Scientist: The target is a SprT-like domain-containing protein from Parachlamydiales: MTFGLFHDPLKLIKINRMLDSNYFPYYFVSFVVYHEMLHYVCPTYVDEKGQKHIHSKAFKEKEKQFKHYKMAQQWIKDNQNYLFNSSYSCI

The starting nanobody, numbered sequentially rather than by an antibody scheme, is: DVQLQASGGGSVQAGGSLRLSCVASQNISSYSNVGWYRQVPGSQRERVALILFGIPLYAGSVEGRFTISRDNAKNSIYLQMNNLKPEDSAVYYCRADDYRPYWGQGTQVTVSS

The predicted pose of the binder on its target:
């Protein structure tokens, strides 16, 4: 199960309908959307060694600029039992 | 398709340490949940550790003893296992998925009393 996905060939962001639930606070759902939008802003590149960089340094720096980044991160930590037992992909 | 290769298993005494490595044939952060699972013969695979939006999550039985990490430049994930106990003995598998799971071949960890 995946919360969100960026489909690069079509420039399409997919968000899982499970996130349309009272369990998930708005700042977590917004964070998932923001994370997937960053794939458009900070596209994957291939370095000189042929390695793909999907979550580049620039990606990570912009990710931390999300308005509620710390709240979303803390919520994930506080709800790890639910998230861990739910067997779930977030990309 | 992604191919995963897990390594670093072995035999150690209780209280010892091991570091598992999983190398992917391509970038695995774009496709799935990445993590480590383990299986004792006759039982279902159980989840040991995951990375969720950069946050490592752990089974209660290993929290504080195991550390999952990732090296994007080497297209690898790792599991540092400290203070190993006999109940940690299992075959360890790395997994990556997006719309479907990809599993590595297992690496055996054996912890002696």
């Amino acid at each position: 199960m995946t919360f969100g996905l960026f489909h690069d060939p079509l420039k399409l962001i997919k968000i899982n309908r499970m996130l349309d639930s009272n369990y998930f606070p708005y700042y977590f759902v917004s964070f998932v959307v923001y994370h997937e939008m960053l794939h458009y802003v900070c596209p994957t590149y291939v370095d000189e060694k042929g390695q793909k960089h999907i979550h580049s340094k620039a990606f990570k720096e912009k990710e931390k600029q999300f308005k509620h980044y710390k709240m979303a991160q803390q919520w994930i930590k506080d709800n790890q039992n639910y998230l861990f037992n739910s067997s779930y992909s977030c990309i | 398709d992604v191919q995963l290769q897990a390594s670093g298993g072995g035999s150690v005494q209780a209280g010892g340490s091991l570091r598992l490595s999983c190398v992917a044939s391509q970038n695995i952060s774009s496709y799935s949940n990445v993590g480590w699972y383990r299986q004792v013969p006759g039982s279902q695979r159980e989840r040991v550790a995951l990375i969720l939006f950069g946050i490592p999550l752990y089974a209660g039985s290993v929290e504080g003893r195991f550390t999952i990490s990732r090296d994007n430049a080497k297209n690898s994930i790792y599991l540092q296992m400290n203070n190993l106990k006999p109940e940690d003995s299992a075959v360890y598998y790395c997994r990556a998925d997006d719309y479907r799971p990809y599993w590595g071949q297992g690496t055996q960890v054996t912890v002696s009393s």

All structures and effects on binding here are computed from models of the interface, not measured.

What does Ile55Val+Ala59Met in the binder's CDR2 do?

Colleague: Predicted affinity is higher, and this becomes the baseline. The smaller Val55 keeps isoleucine's contacts with target Gln73, Ile76 and Lys77. Met59 rests against target Phe84 as alanine did, perhaps covering the ring more fully, though neither swap can be credited alone.

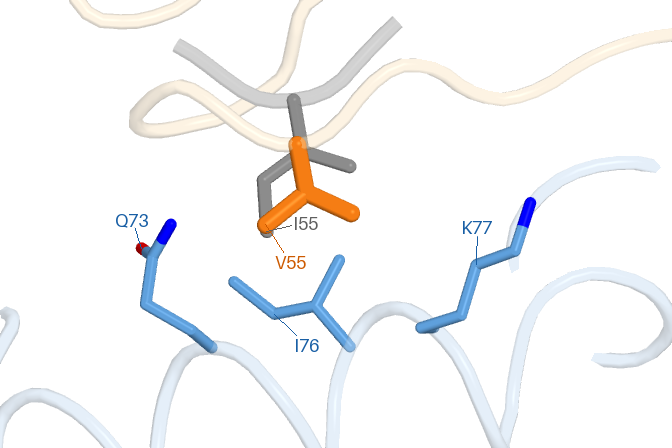
Ile55Val, with the old side chain gray, the new one orange, and target Gln73, Ile76 and Lys77 blue. The close-ups each come from a single predicted structure, whose polar contacts are dashed; only those that persist from model to model count as bonds in the text.

Scientist: What about Ser32Leu+Tyr99Leu, in CDR1 and CDR3?

Colleague: The prediction is about level, so the baseline stays. Leu32 keeps serine's contact with target His35 and adds His55. Leu99 still meets target Leu5 but loses the backbone hydrogen bond to Met1, and the binder's framework loses its bonds to target Ile91. Gains and losses may cancel.

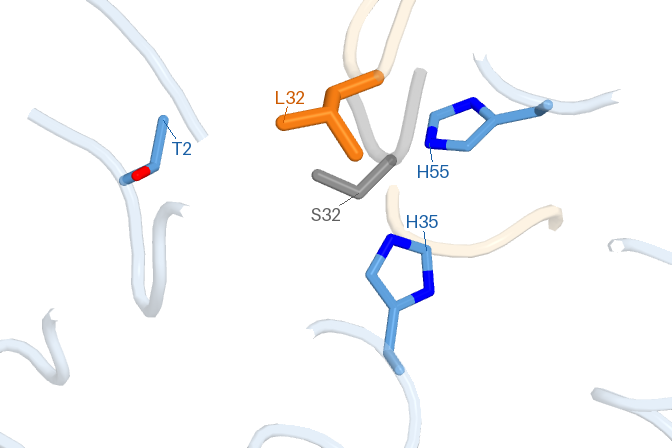
Ser32Leu beside target Thr2, His35 and His55.

Scientist: How does Ser29Gln+Phe53Tyr fare, in CDR1 and CDR2?

Colleague: It comes out ahead in the prediction, and both swaps are kept. Ser29 only grazed the target, whereas Gln29 hydrogen-bonds through its backbone to target His55. Tyr53 stays among the rings of target Phe3, Phe31 and His35, giving up Val32 and Ile76, and binder Ser32 gains a bond to that histidine. Adding polar contacts while preserving aromatic packing may explain the gain.

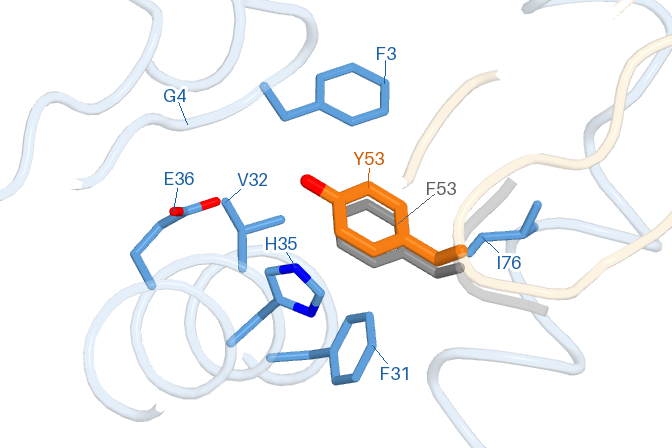
Phe53Tyr among target Phe3, Phe31, Val32, His35 and Ile76.

Scientist: And Tyr53Arg+Arg100Gln, in CDR2 and CDR3?

Colleague: The calculation strongly disfavors it. The candidate cannot be placed reliably on the target, so its contacts are unknown. Arg100 hardly reached target Met1, while Tyr53 lay among aromatic rings, making a charge at 53 the likelier culprit.

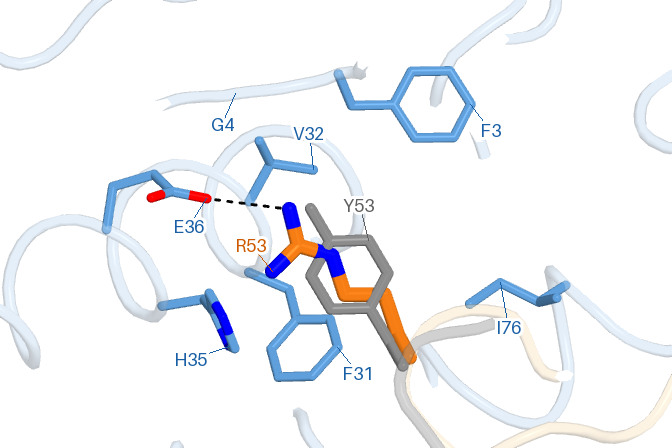
Tyr53Arg with target Phe3, Phe31, His35 and Glu36.

Scientist: What happens with Gln26Thr+Ser30Leu, both in CDR1?

Colleague: Predicted affinity is essentially unchanged, and neither swap is kept. Thr26 just brushes target Lys52, where glutamine had no lasting contact. Leu30 lies against target Ile54 as serine did, so its extra hydrophobic surface finds no new partner here.

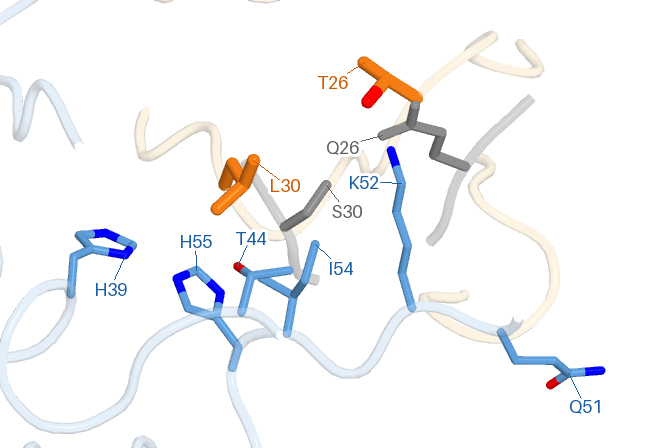
Gln26Thr+Ser30Leu near target His39, Lys52 and Ile54.

Scientist: Take Gly54Arg+Arg95Tyr, in CDR2 and CDR3.

Colleague: That falls far behind in the prediction. Glycine scarcely met target Gln73; Arg54 reaches target Lys60 and forms a salt bridge with Glu63, but sits near the like charge of Lys64. Tyr95 loses arginine's hydrogen bond to the backbone of target Ser89, and binder Ser32 and Asn33 lose bonds too. The salt bridge apparently cannot repay those costs.

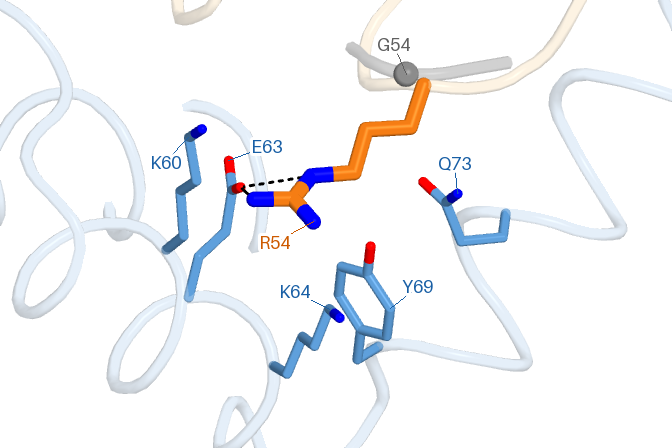
Gly54Arg near target Lys60, Glu63 and Lys64.

Scientist: What does Gln29Gly+Asp97Lys do, in CDR1 and CDR3?

Colleague: It is predicted to destabilize the complex greatly. Gly29 preserves the backbone bond to target His55. Lys97 still bonds to target Met1 and adds Ser89, but loses aspartate's hydrogen bond to Thr2, a partner binder Asn33 also loses. Reversing the charge may upset the polar network around the target's chain ends, and glycine may loosen CDR1.

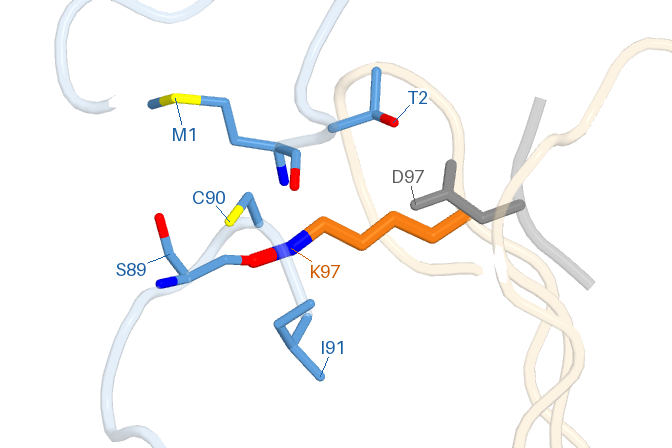
Asp97Lys with target Met1, Thr2 and Ser89.

Scientist: How about Tyr31Thr+Leu52Tyr, in CDR1 and CDR2?

Colleague: Predicted affinity is much lower. Thr31 finds target Phe59, where tyrosine had no stable partner. Tyr52 keeps leucine's contact with target Phe3 but trades Ile76 for Met1. Binder Gln29, Ser32 and Asn33 all lose hydrogen bonds, suggesting that one or both size changes unsettle CDR1.

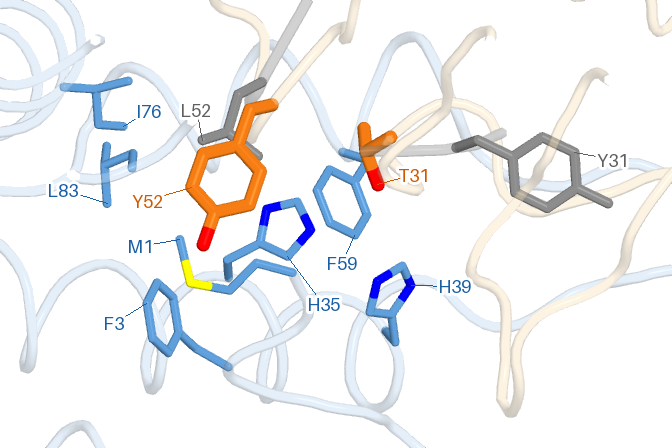
Tyr31Thr+Leu52Tyr with target Met1, Phe3, Phe59 and Ile76.

Scientist: And Ser30Ile+Leu50Arg, in those same loops?

Colleague: The pair is heavily disfavored by the calculation. Ile30 loses serine's contact with target Ile54. Arg50 stays against target Phe84 and bonds to the backbone of Leu83, but brings a charge where leucine offered a nonpolar surface. Shedding water from that charge could be costly, and CDR1 again loses hydrogen bonds.

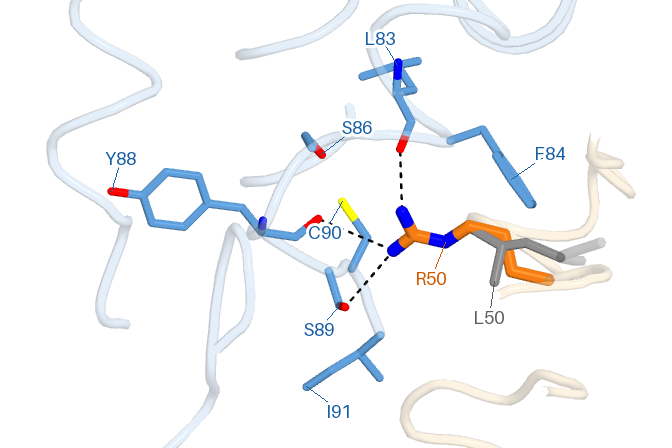
Leu50Arg beside target Leu83, Phe84 and Ile91.

Scientist: Where does Gln29Pro+Tyr99Phe land, in CDR1 and CDR3?

Colleague: Far behind the baseline in the prediction. Pro29 loses the bond to target His55, plausibly because proline constrains the backbone and lacks an amide hydrogen. Phe99 only skims target Leu5 and loses the bond to Met1. That bond used tyrosine's backbone, so the missing hydroxyl does not directly explain its loss.

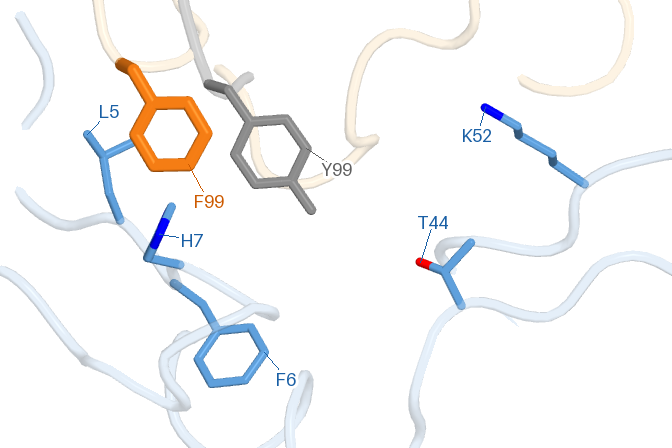
Tyr99Phe near target Leu5, Phe6 and His7.

Scientist: What about Gly54Asn+Leu57Ser, both in CDR2?

Colleague: Predicted affinity drops sharply. Leu57 spanned target Ile76, Lys77, Gln80 and Phe84, while the small, polar serine reaches only Gln80. Asn54 makes no lasting contact in return. Lost hydrophobic cover on this helix is a likely cause, though the loop may also need glycine's flexibility.

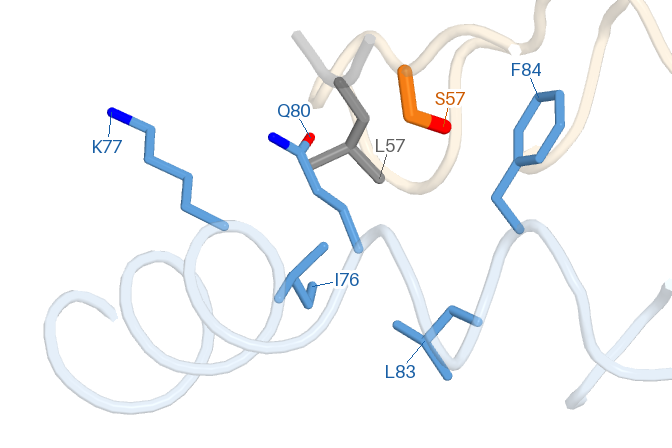
Leu57Ser against target Ile76, Lys77, Gln80 and Phe84.

Scientist: How does Asn27Ser+Ser30Leu do, both in CDR1?

Colleague: It is favored by the calculation and becomes the baseline. Ser27, like asparagine, hardly touches the target. Leu30 now nestles among target His39, Ile54, Ser56 and Phe59, where serine met only Ile54. Binder Gln29 switches its hydrogen bond from target His55 to Ser56, and binder Ser32 loses its bond to target His35. The same leucine brought no gain alongside Gln26Thr, so its fit seems to depend on its neighbors in the loop.

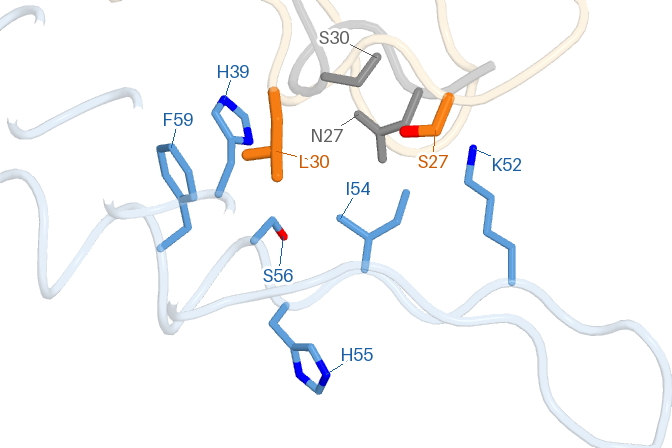
Asn27Ser+Ser30Leu with target His39, Ile54, Ser56 and Phe59.

Scientist: What comes of Tyr53Leu+Met59Ala in CDR2?

Colleague: Predicted affinity is far lower. Leu53 keeps target Phe31, His35 and Ile76, but exchanges Phe3 for Phe28 and Cys90. Ala59 still touches target Phe84. The binder shifts, and its Gln29 and Leu30 lose contacts. A flat ring at 53 may help set the orientation, though shortening Met59 could contribute.

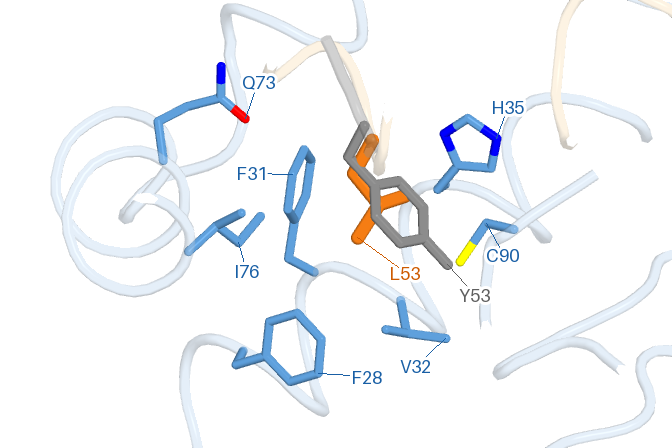
Tyr53Leu among target Phe28, Phe31, His35, Ile76 and Cys90.

Scientist: And Leu57Met+Asp97Glu, in CDR2 and CDR3?

Colleague: It comes out behind in the prediction. Met57 gives up target Ile76 and Lys77 and picks up Leu83. Glu97 keeps the bonds to the backbone of target Met1 and Thr2 but loses the one to the threonine side chain, while binder Asn33 lets go of target Thr2 and Cys90. Even with charge preserved, side-chain length and shape seem to matter.

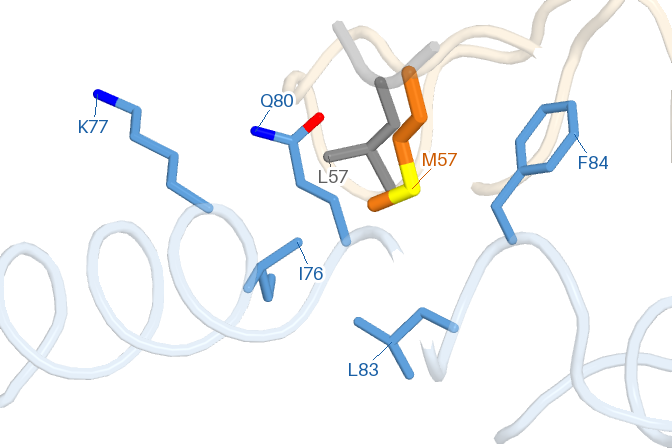
Leu57Met beside target Ile76, Lys77, Gln80, Leu83 and Phe84.

Scientist: What does Asn33His+Asp97Arg give, in CDR1 and CDR3?

Colleague: A large predicted destabilization of the complex. His33 touches target Thr2 without asparagine's hydrogen bonds to Thr2 and Cys90. Arg97 loses aspartate's bonds to target Met1 and Thr2 and only grazes them. Both replacements can form hydrogen bonds, but their bulk probably spoils the geometry.

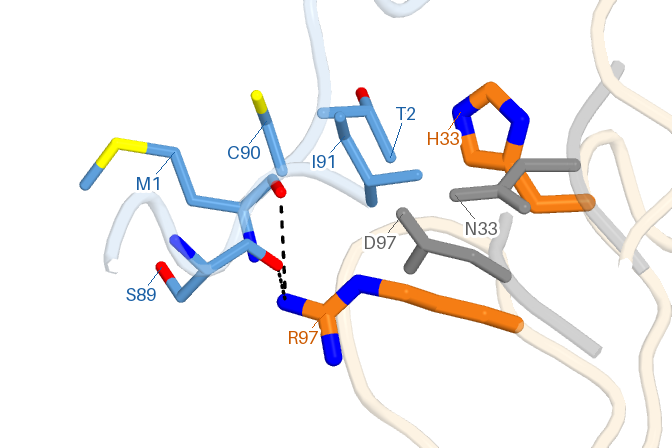
Asn33His+Asp97Arg with target Met1, Thr2, Ser89 and Cys90.

Scientist: How about Asn33Asp+Tyr58His, in CDR1 and CDR2?

Colleague: The calculation disfavors it by a wide margin. His58 keeps the backbone bond to target Gln80. Asp33 leaves target Thr2 and Cys90 for Met1, and binder Gln29 and Leu30 lose some packing. Aspartate resembles asparagine in size, but its charged side chain cannot donate a hydrogen bond, which may explain the rearrangement.

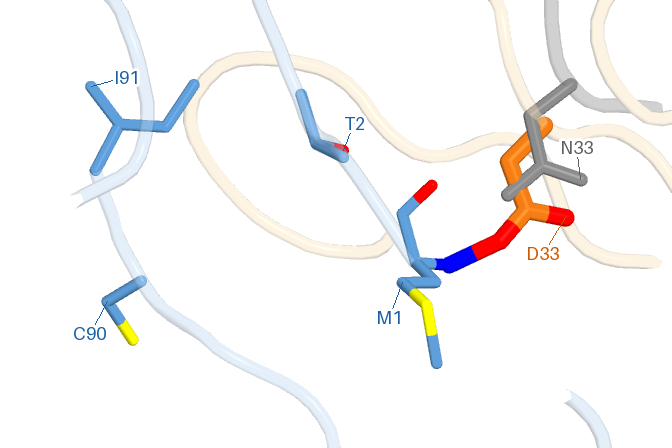
Asn33Asp near target Met1, Thr2 and Cys90.

Scientist: Which design is best overall?

Colleague: The baseline carrying Asn27Ser+Ser29Gln+Ser30Leu+Phe53Tyr+Ile55Val+Ala59Met has a confidently modelled interface and far higher predicted affinity than the start. Its sequence is: DVQLQASGGGSVQAGGSLRLSCVASQSIQLYSNVGWYRQVPGSQRERVALILYGVPLYMGSVEGRFTISRDNAKNSIYLQMNNLKPEDSAVYYCRADDYRPYWGQGTQVTVSS

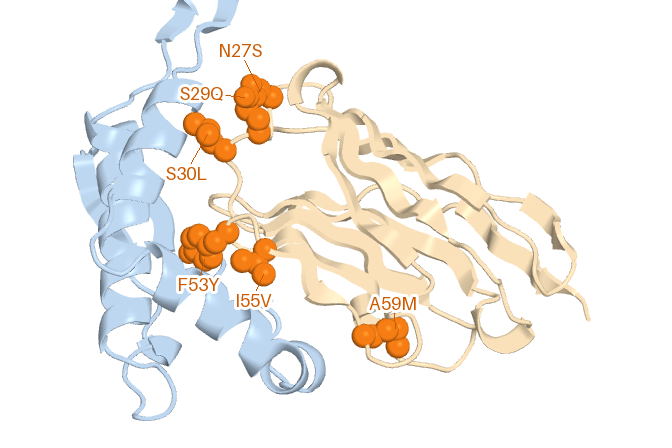
The final complex, with the target pale blue, the binder pale orange and side chains that differ from the start as orange spheres.

Scientist: So what does this target want from a binder?

Colleague: The swaps came in pairs, so individual preferences are inferences. The predictions favor a largely hydrophobic CDR2: an aromatic ring at 53 against target Phe3, Phe31 and His35, with Leu50, Leu52, Val55, Leu57 and Met59 along the helical surface bearing target Ile76 and Phe84. In CDR1, they favor Gln29 and Leu30, accompanied by Ser27, around target Ile54 and Ser56.

At the target's chain ends, they favor precise polar contacts: a neutral amide at binder 33, a short acid at 97, and hydrogen bonds from Arg95, the Tyr99 backbone, and framework Tyr37 and Arg47. They disfavor candidates that put positive charge at binder 50, 53, 54 or 97, enlarge Leu52 or Gly54, shrink Leu57, or place proline at 29. A new contact that comes at the expense of this polar network is generally a poor trade in the predictions.